# Nanobody design against a [ribosomal protein bS18]-alanine N-acetyltransferase

Target, the [ribosomal protein bS18]-alanine N-acetyltransferase of a Nitrosomonadales bacterium: MGDIEKIASIEANCHISPWTKKNFLDSMSSENTFQVLKNDELIIGYYVASFAADECELLNITIKRDSQGKGFGKIALDHLINYCLKRETLNLFLEVRSSNKNAILLYENKGFNEVGIRPNYYKTSNGKEDAILMALSL

Starting nanobody, numbered sequentially along the chain: QVQLVESGGGLVQAGGSLRLSCAASGFTFEILLMAWYRQAPGKEREWVAAIRTSSGSTKYADSVKGRFTISRDNAKNTVYLQMNSLKPEDTAVYYCYVYSGGGYWGQGTQVTVSA

Predicted structure:
Amino acid sequence: MGDIEKIASIEANCHISPWTKKNFLDSMSSENTFQVLKNDELIIGYYVASFAADECELLNITIKRDSQGKGFGKIALDHLINYCLKRETLNLFLEVRSSNKNAILLYENKGFNEVGIRPNYYKTSNGKEDAILMALSL
Amino acid sequence: QVQLVESGGGLVQAGGSLRLSCAASGFTFEILLMAWYRQAPGKEREWVAAIRTSSGSTKYADSVKGRFTISRDNAKNTVYLQMNSLKPEDTAVYYCYVYSGGGYWGQGTQVTVSA
Repeated sequence: MGDIEKIASIEANCHISPWTKKNFLDSMSSENTFQVLKNDELIIGYYVASFAADECELLNITIKRDSQGKGFGKIALDHLINYCLKRETLNLFLEVRSSNKNAILLYENKGFNEVGIRPNYYKTSNGKEDAILMALSL
Repeated sequence: QVQLVESGGGLVQAGGSLRLSCAASGFTFEILLMAWYRQAPGKEREWVAAIRTSSGSTKYADSVKGRFTISRDNAKNTVYLQMNSLKPEDTAVYYCYVYSGGGYWGQGTQVTVSA
């Protein structure tokens, strides 16, 4: 995995509680999909999703900070949704920081609905915040 | 240009029936999923039912299972929602949703179920 060092660097720049290099390496196991978004050989984003039976969970989706706001998050998410539809997946789940209003809006526009809350799940610079659990029924 | 044209909403007494339709046109990519969502006043939008265009597989929210039926006419790219045994809690704006290379929303049609 020649790109893992670059991915870990992007992850550290984009997230308060970034995945470790070990987390990314572990995600390459048999029931996951790990997809890298490139522009002219440059990594601009990635996602990791886990499949179990007819369910999918989006574990991590990240767009490099200087590539954000250009529609790449939508492209990556659509790639996963199309993959799930062709795979006969019944539900796609994700968790998102309650403060990440832009991502929540993106997910809602794609047909995701809130289905739960995990109180104080994510660390912040000054404490913790809730995770919003969302589901897309396919 | 993409168009989703919903129709069939209206006012009905509890226990009655309505049939919604949504005609989809102007898509350049294959339509993979057609669905209905609804939003009651002051509430978040919720998923109601979906149909896969390739297999014809259908799926329903628990709150409508056994009362609502989603179906489609492939030749016309039209999805229907037959709503039977309507209850006041089914009152909402009903939205057509189509997934075709991306997600697309209709403008909505009002369904009002009086006690």

All structures and binding outcomes described here were computational predictions, not measurements.

Trial 1. K59R, in CDR2, ranked better than the starting nanobody. Lys59 had hydrogen-bonded to the target's Asn91 and to the backbone of its Leu90. Arg59 kept these bonds and also packed against Leu90, probably helped by its longer reach and flat guanidinium group. Elsewhere, binder Arg45 gained hydrogen bonds to target Asn113 and the Phe112 backbone, and binder Arg52 settled against target Leu138. The variant became the parent sequence.

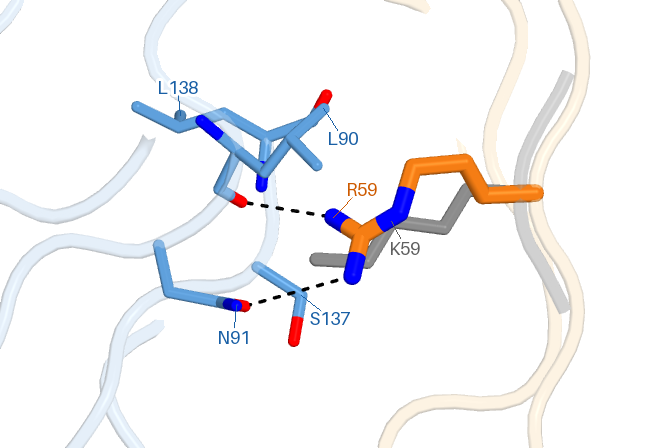
K59R, with the old side chain in gray, the new one in orange, and target Leu90, Asn91, Ser137 and Leu138 in blue. Each close-up shows one of several predicted models, with close polar atoms joined by dashes; the discussion ignores those that don't recur across predictions.

Trial 2. G102F, in CDR3, was predicted to be neutral. Gly102 had only grazed target Asp78 and Lys110, whereas the phenyl ring rested on Asp78. Binder Arg45 lost its hydrogen bonds to target Asn113 and the Glu108 and Phe112 backbones, and bonded to Asn113 through its own backbone instead. A nonpolar ring presumably had little to offer a carboxylate. The parent sequence was kept.

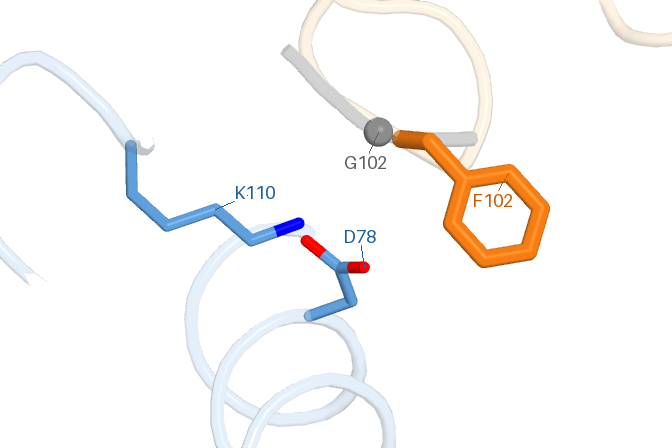
G102F beside target Asp78 and Lys110.

Trial 3. The calculation strongly disfavored G103K. Gly103, in CDR3, had made only glancing contact with target Lys110, and with lysine there the nanobody could not be placed reliably on the target. A long, positive side chain may have been crowded or repelled by Lys110, or the loop may have needed glycine's flexibility. The mutation was dropped.

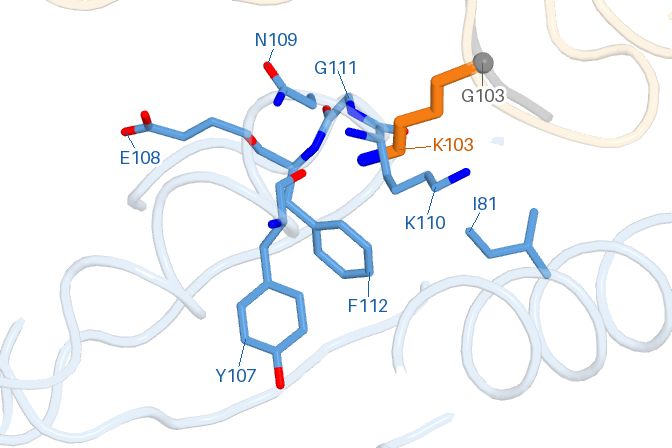
G103K laid onto the parent's pose, near target Ile81 and Tyr107 through Phe112.

Trial 4. L33I, in CDR1, ranked far worse than the parent sequence and was discarded. Leu33 had packed against Leu138 at the end of the target chain, while the variant had no dependable binding mode. The contacts did not explain so large an effect from an equally hydrophobic isomer, although branching closer to the backbone may have fitted poorly.

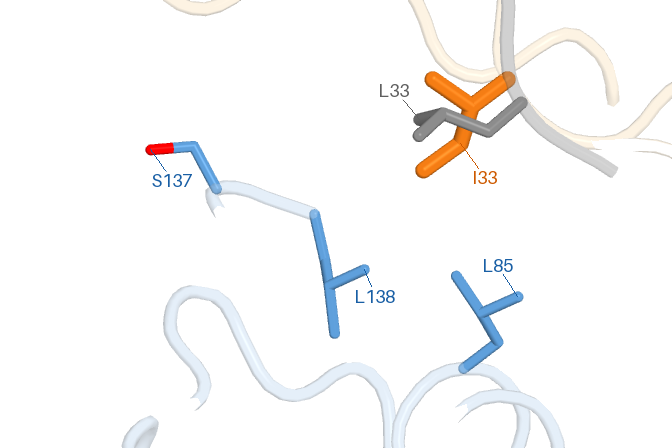
L33I with target Leu85, Ser137 and Leu138.

Trial 5. With Y97V, in CDR3, the modelled interface deteriorated. Tyr97 had lain against target Lys110 and Gly111 and hydrogen-bonded to the Lys110 backbone. Valine, apparently too short to reach, made no lasting contact. Binder Leu32 and Leu33 gained packing on target Lys86 and Leu85, respectively, but binder Arg52 lost its packing on Leu85. Binder Arg45 traded its bonds to target Phe112 and Asn113 for one from its backbone to Asn113. Tyrosine was retained.

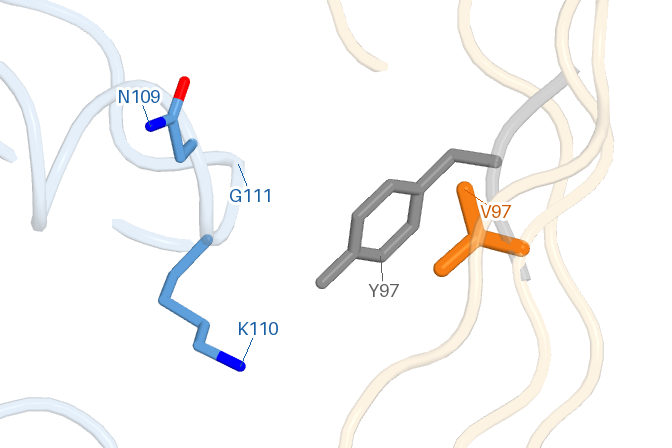
Y97V next to target Asn109, Lys110 and Gly111.

Trial 6. G102T was favored by the calculation. Where glycine had scarcely reached target Asp78 and Lys110, Thr102 hydrogen-bonded to both, and the backbone of neighboring Gly101 gained a bond to target Asn82. A hydroxyl can both donate and accept hydrogen bonds, which may explain why threonine suited this oppositely charged pair better than phenylalanine had. The gain came even though binder Arg45 lost hydrogen bonds to target Glu108, Phe112 and Asn113. The parent sequence now carried K59R+G102T.

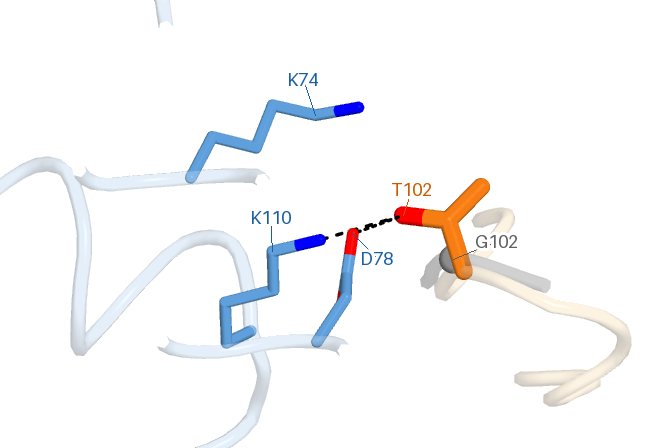
G102T with target Lys74, Asp78 and Lys110.

Trial 7. Y99I, in CDR3, was predicted to be beneficial. Tyr99 had stretched along a target helix, hydrogen-bonding to Asp78 and Asn82 and packing against Ile81, Asn82 and Leu85. Ile99 kept only the Leu85 contact, but binder Leu33 now also met Leu85, and binder Arg52 packed against target Leu138. The smaller side chain may have let its neighbors close around these leucines, outweighing the lost bonds. The parent sequence became K59R+Y99I+G102T.

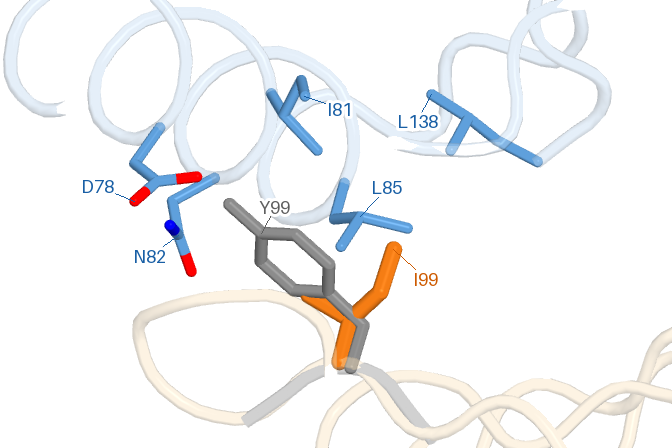
Y99I among target Asp78, Ile81, Asn82, Leu85 and Leu138.

Trial 8. S54K, in CDR2, left the ranking about the same. Ser54 had only brushed target Glu88, and Lys54 formed no persistent contact despite its complementary charge. The flexible side chain probably stayed in solvent at the edge of the interface. The mutation was not carried forward.

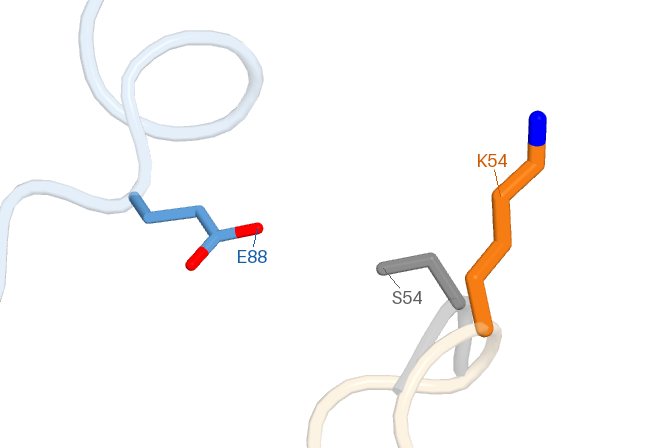
S54K near target Glu88.

Trial 9. Y97T ranked far below the parent sequence. Tyr97 had packed against target Lys110 and bonded to its backbone, and the threonine variant yielded no trustworthy complex. Like valine, threonine was probably too short to span the gap, although the contacts did not show why it fared so much more poorly. Tyr97 stayed.

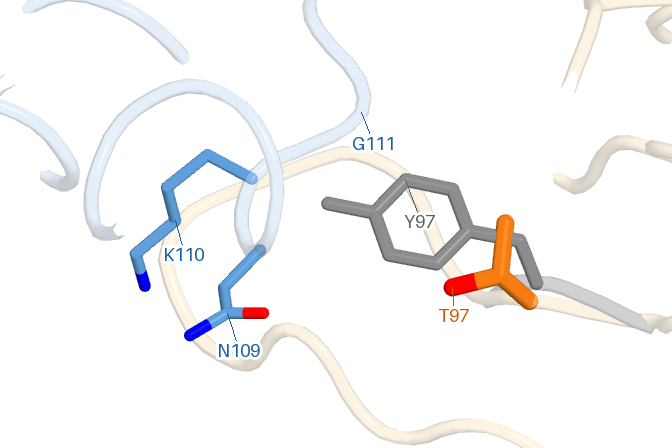
Y97T superimposed on the parent's pose, with target Asn109, Lys110 and Gly111.

Trial 10. L32E, in CDR1, was predicted to be highly deleterious and was set aside. Leu32 had made a hydrophobic contact with target Leu85, and with glutamate the nanobody's position became uncertain. Holding a carboxylate against a leucine would likely strip it of water without supplying a polar partner.

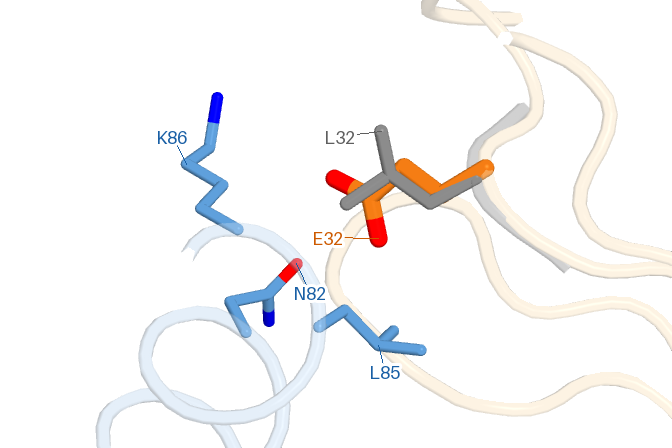
L32E laid onto the parent's pose, beside target Asn82, Leu85 and Lys86.

Trial 11. The modelled interface deteriorated sharply with R59L. In the parent sequence, Arg59 had packed against target Leu90 and hydrogen-bonded to Asn91 and to the backbones of Leu90 and Leu138. No reliable arrangement emerged for the variant, plausibly because a leucine side chain is shorter and cannot donate hydrogen bonds. Arginine was kept.

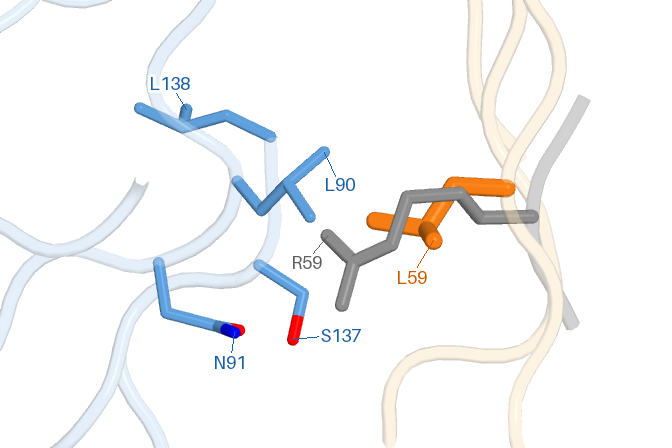
R59L with target Leu90, Asn91, Ser137 and Leu138.

Trial 12. Y97E was heavily disfavored and was not adopted. Although target Lys110 offered an opposite charge, the variant could not be docked with confidence. Tyr97 had engaged that lysine through packing and a bond to its backbone, and glutamate has neither the ring nor the hydroxyl donor. Together with valine and threonine, this suggested that the site depended on tyrosine's shape and reach.

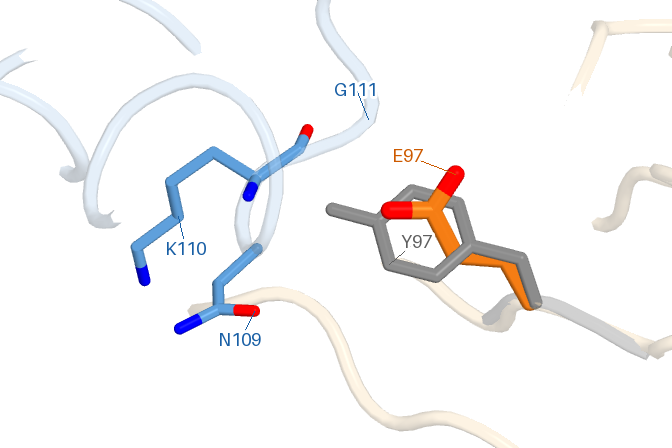
Y97E overlaid on the parent's pose, near target Asn109, Lys110 and Gly111.

Trial 13. G101R, in CDR3, ranked much worse. Gly101 had hydrogen-bonded through its backbone to target Asn82, and the arginine variant had no well-defined placement. The loop may have required a conformation that glycine adopts easily, or lacked room for a bulky side chain so near the helix. The parent sequence was unchanged.

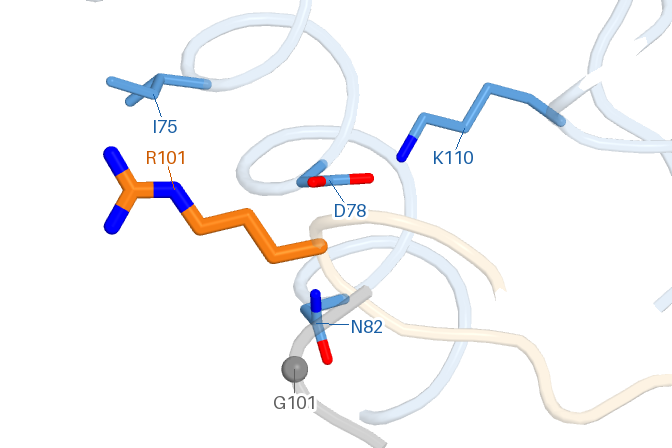
G101R laid onto the parent's pose, with target Ile75, Asp78, Asn82 and Lys110.

Trial 14. R59W was predicted to be strongly deleterious and was rejected. The mutation removed the arginine that had bonded to target Leu90, Asn91 and Leu138, and no convincing complex resulted. Tryptophan is large and can donate a hydrogen bond, but its ring is rigid and uncharged. The results for lysine, arginine, leucine and tryptophan pointed to a need for a long, flexible, positively charged donor.

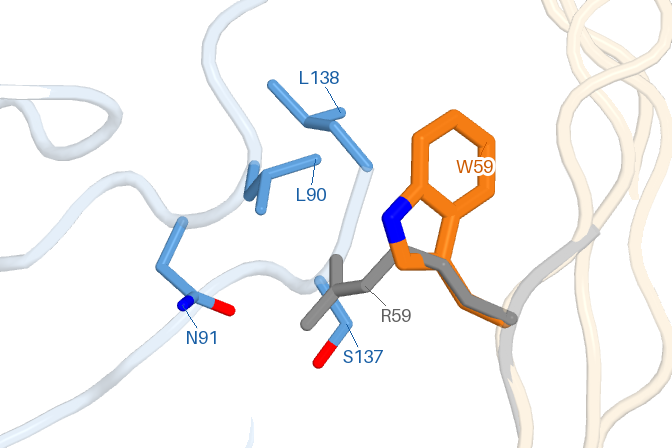
R59W superimposed on the parent's pose, with target Leu90, Asn91, Ser137 and Leu138.

Trial 15. L32N ranked far worse, so the parent sequence stood. With asparagine replacing the leucine that had rested on target Leu85, the binding mode was unresolved. Because asparagine is neutral, charge alone seemed unlikely to account for the earlier glutamate result. Both mutations put a polar group into a hydrophobic contact.

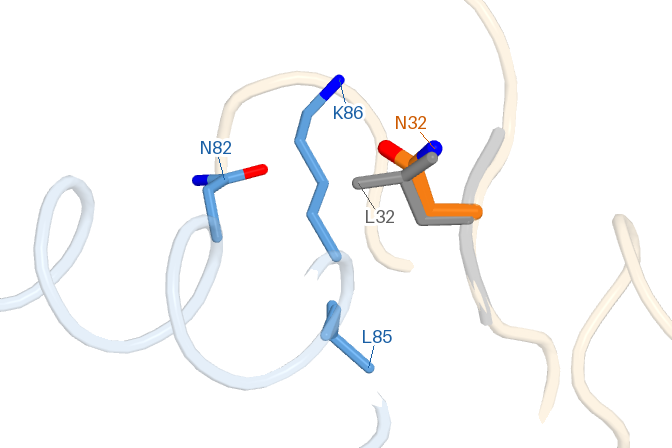
L32N overlaid on the parent's pose, next to target Asn82, Leu85 and Lys86.

Trial 16. The calculation markedly disfavored L32Q, which was also dropped. Glutamine is longer than asparagine, yet it too gave no dependable model of the complex. Extra reach apparently could not make an amide substitute for leucine's nonpolar surface against target Leu85.

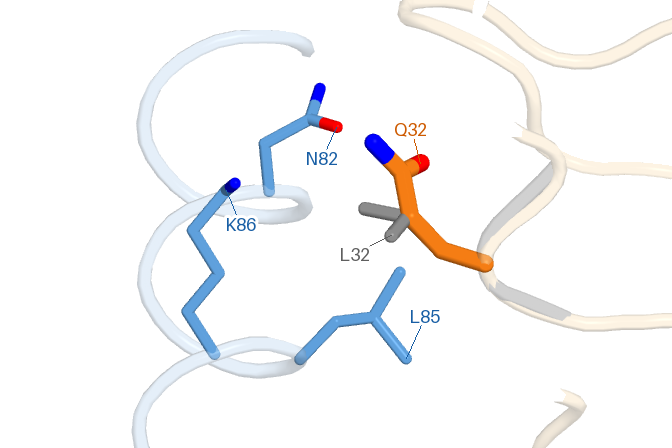
L32Q laid onto the parent's pose, near target Asn82, Leu85 and Lys86.

Trial 17. With L32T, the modelled interface deteriorated severely, and the nanobody again had no secure position on the target. Threonine has a methyl group, but it is short and partly polar and probably could not cover target Leu85 as leucine had. Leu32 was retained.

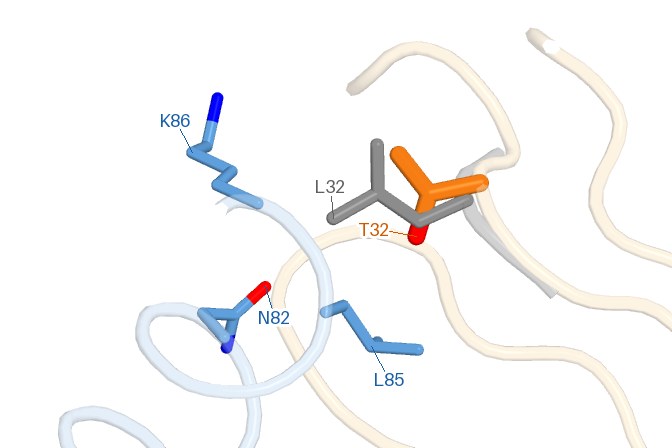
L32T superimposed on the parent's pose, with target Asn82, Leu85 and Lys86.

The best design overall was K59R+Y99I+G102T, which ranked far better than the starting nanobody and had a confidently predicted interface.

Final sequence: QVQLVESGGGLVQAGGSLRLSCAASGFTFEILLMAWYRQAPGKEREWVAAIRTSSGSTRYADSVKGRFTISRDNAKNTVYLQMNSLKPEDTAVYYCYVISGTGYWGQGTQVTVSA

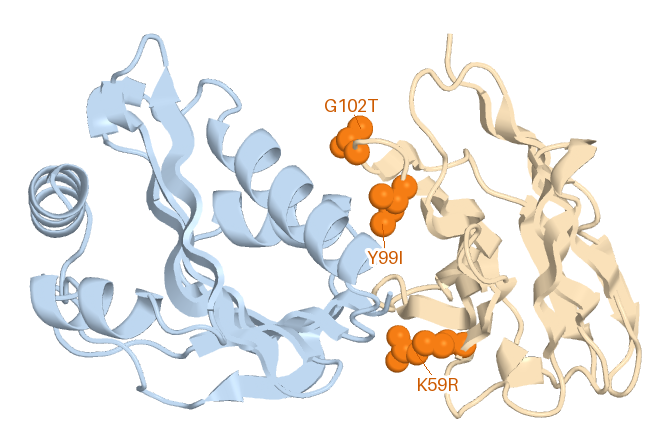
The whole final complex, with the target in pale blue, the binder in pale orange and the side chains of K59R+Y99I+G102T as orange spheres.

The predictions favored a binder that covered target Leu85 and Leu138 with aliphatic side chains: leucine at positions 32 and 33, and isoleucine over tyrosine at 99. Around this patch, they favored hydrogen bonds, often to the target's backbone. Arginine suited position 59, facing target Leu90, Asn91 and Leu138, and tyrosine suited 97, against target Lys110. At 102, threonine's small hydroxyl-bearing side chain bridged target Asp78 and Lys110, with glycine kept on either side.

Other binder residues contributed to the modelled interface but were never varied, so their preferences remained untested. Arg52 formed a salt bridge with target Glu88, bonded to the Leu85 and Thr89 backbones, and packed against Leu85 and Leu138. In the framework, Tyr37 and Trp105 lay against target Gly111, Trp47 met target Ser137, and the backbones of Arg45 and Trp47 bonded to target Asn113.

The predictions disfavored polar or charged residues at binder position 32, isoleucine at 33, leucine or tryptophan at 59, smaller or acidic replacements at 97, and long basic side chains at 101 and 103. A phenyl ring at 102 or a lysine at 54 brought no predicted benefit. On this surface, the fit of a side chain appeared to matter more than added bulk or a nearby opposite charge.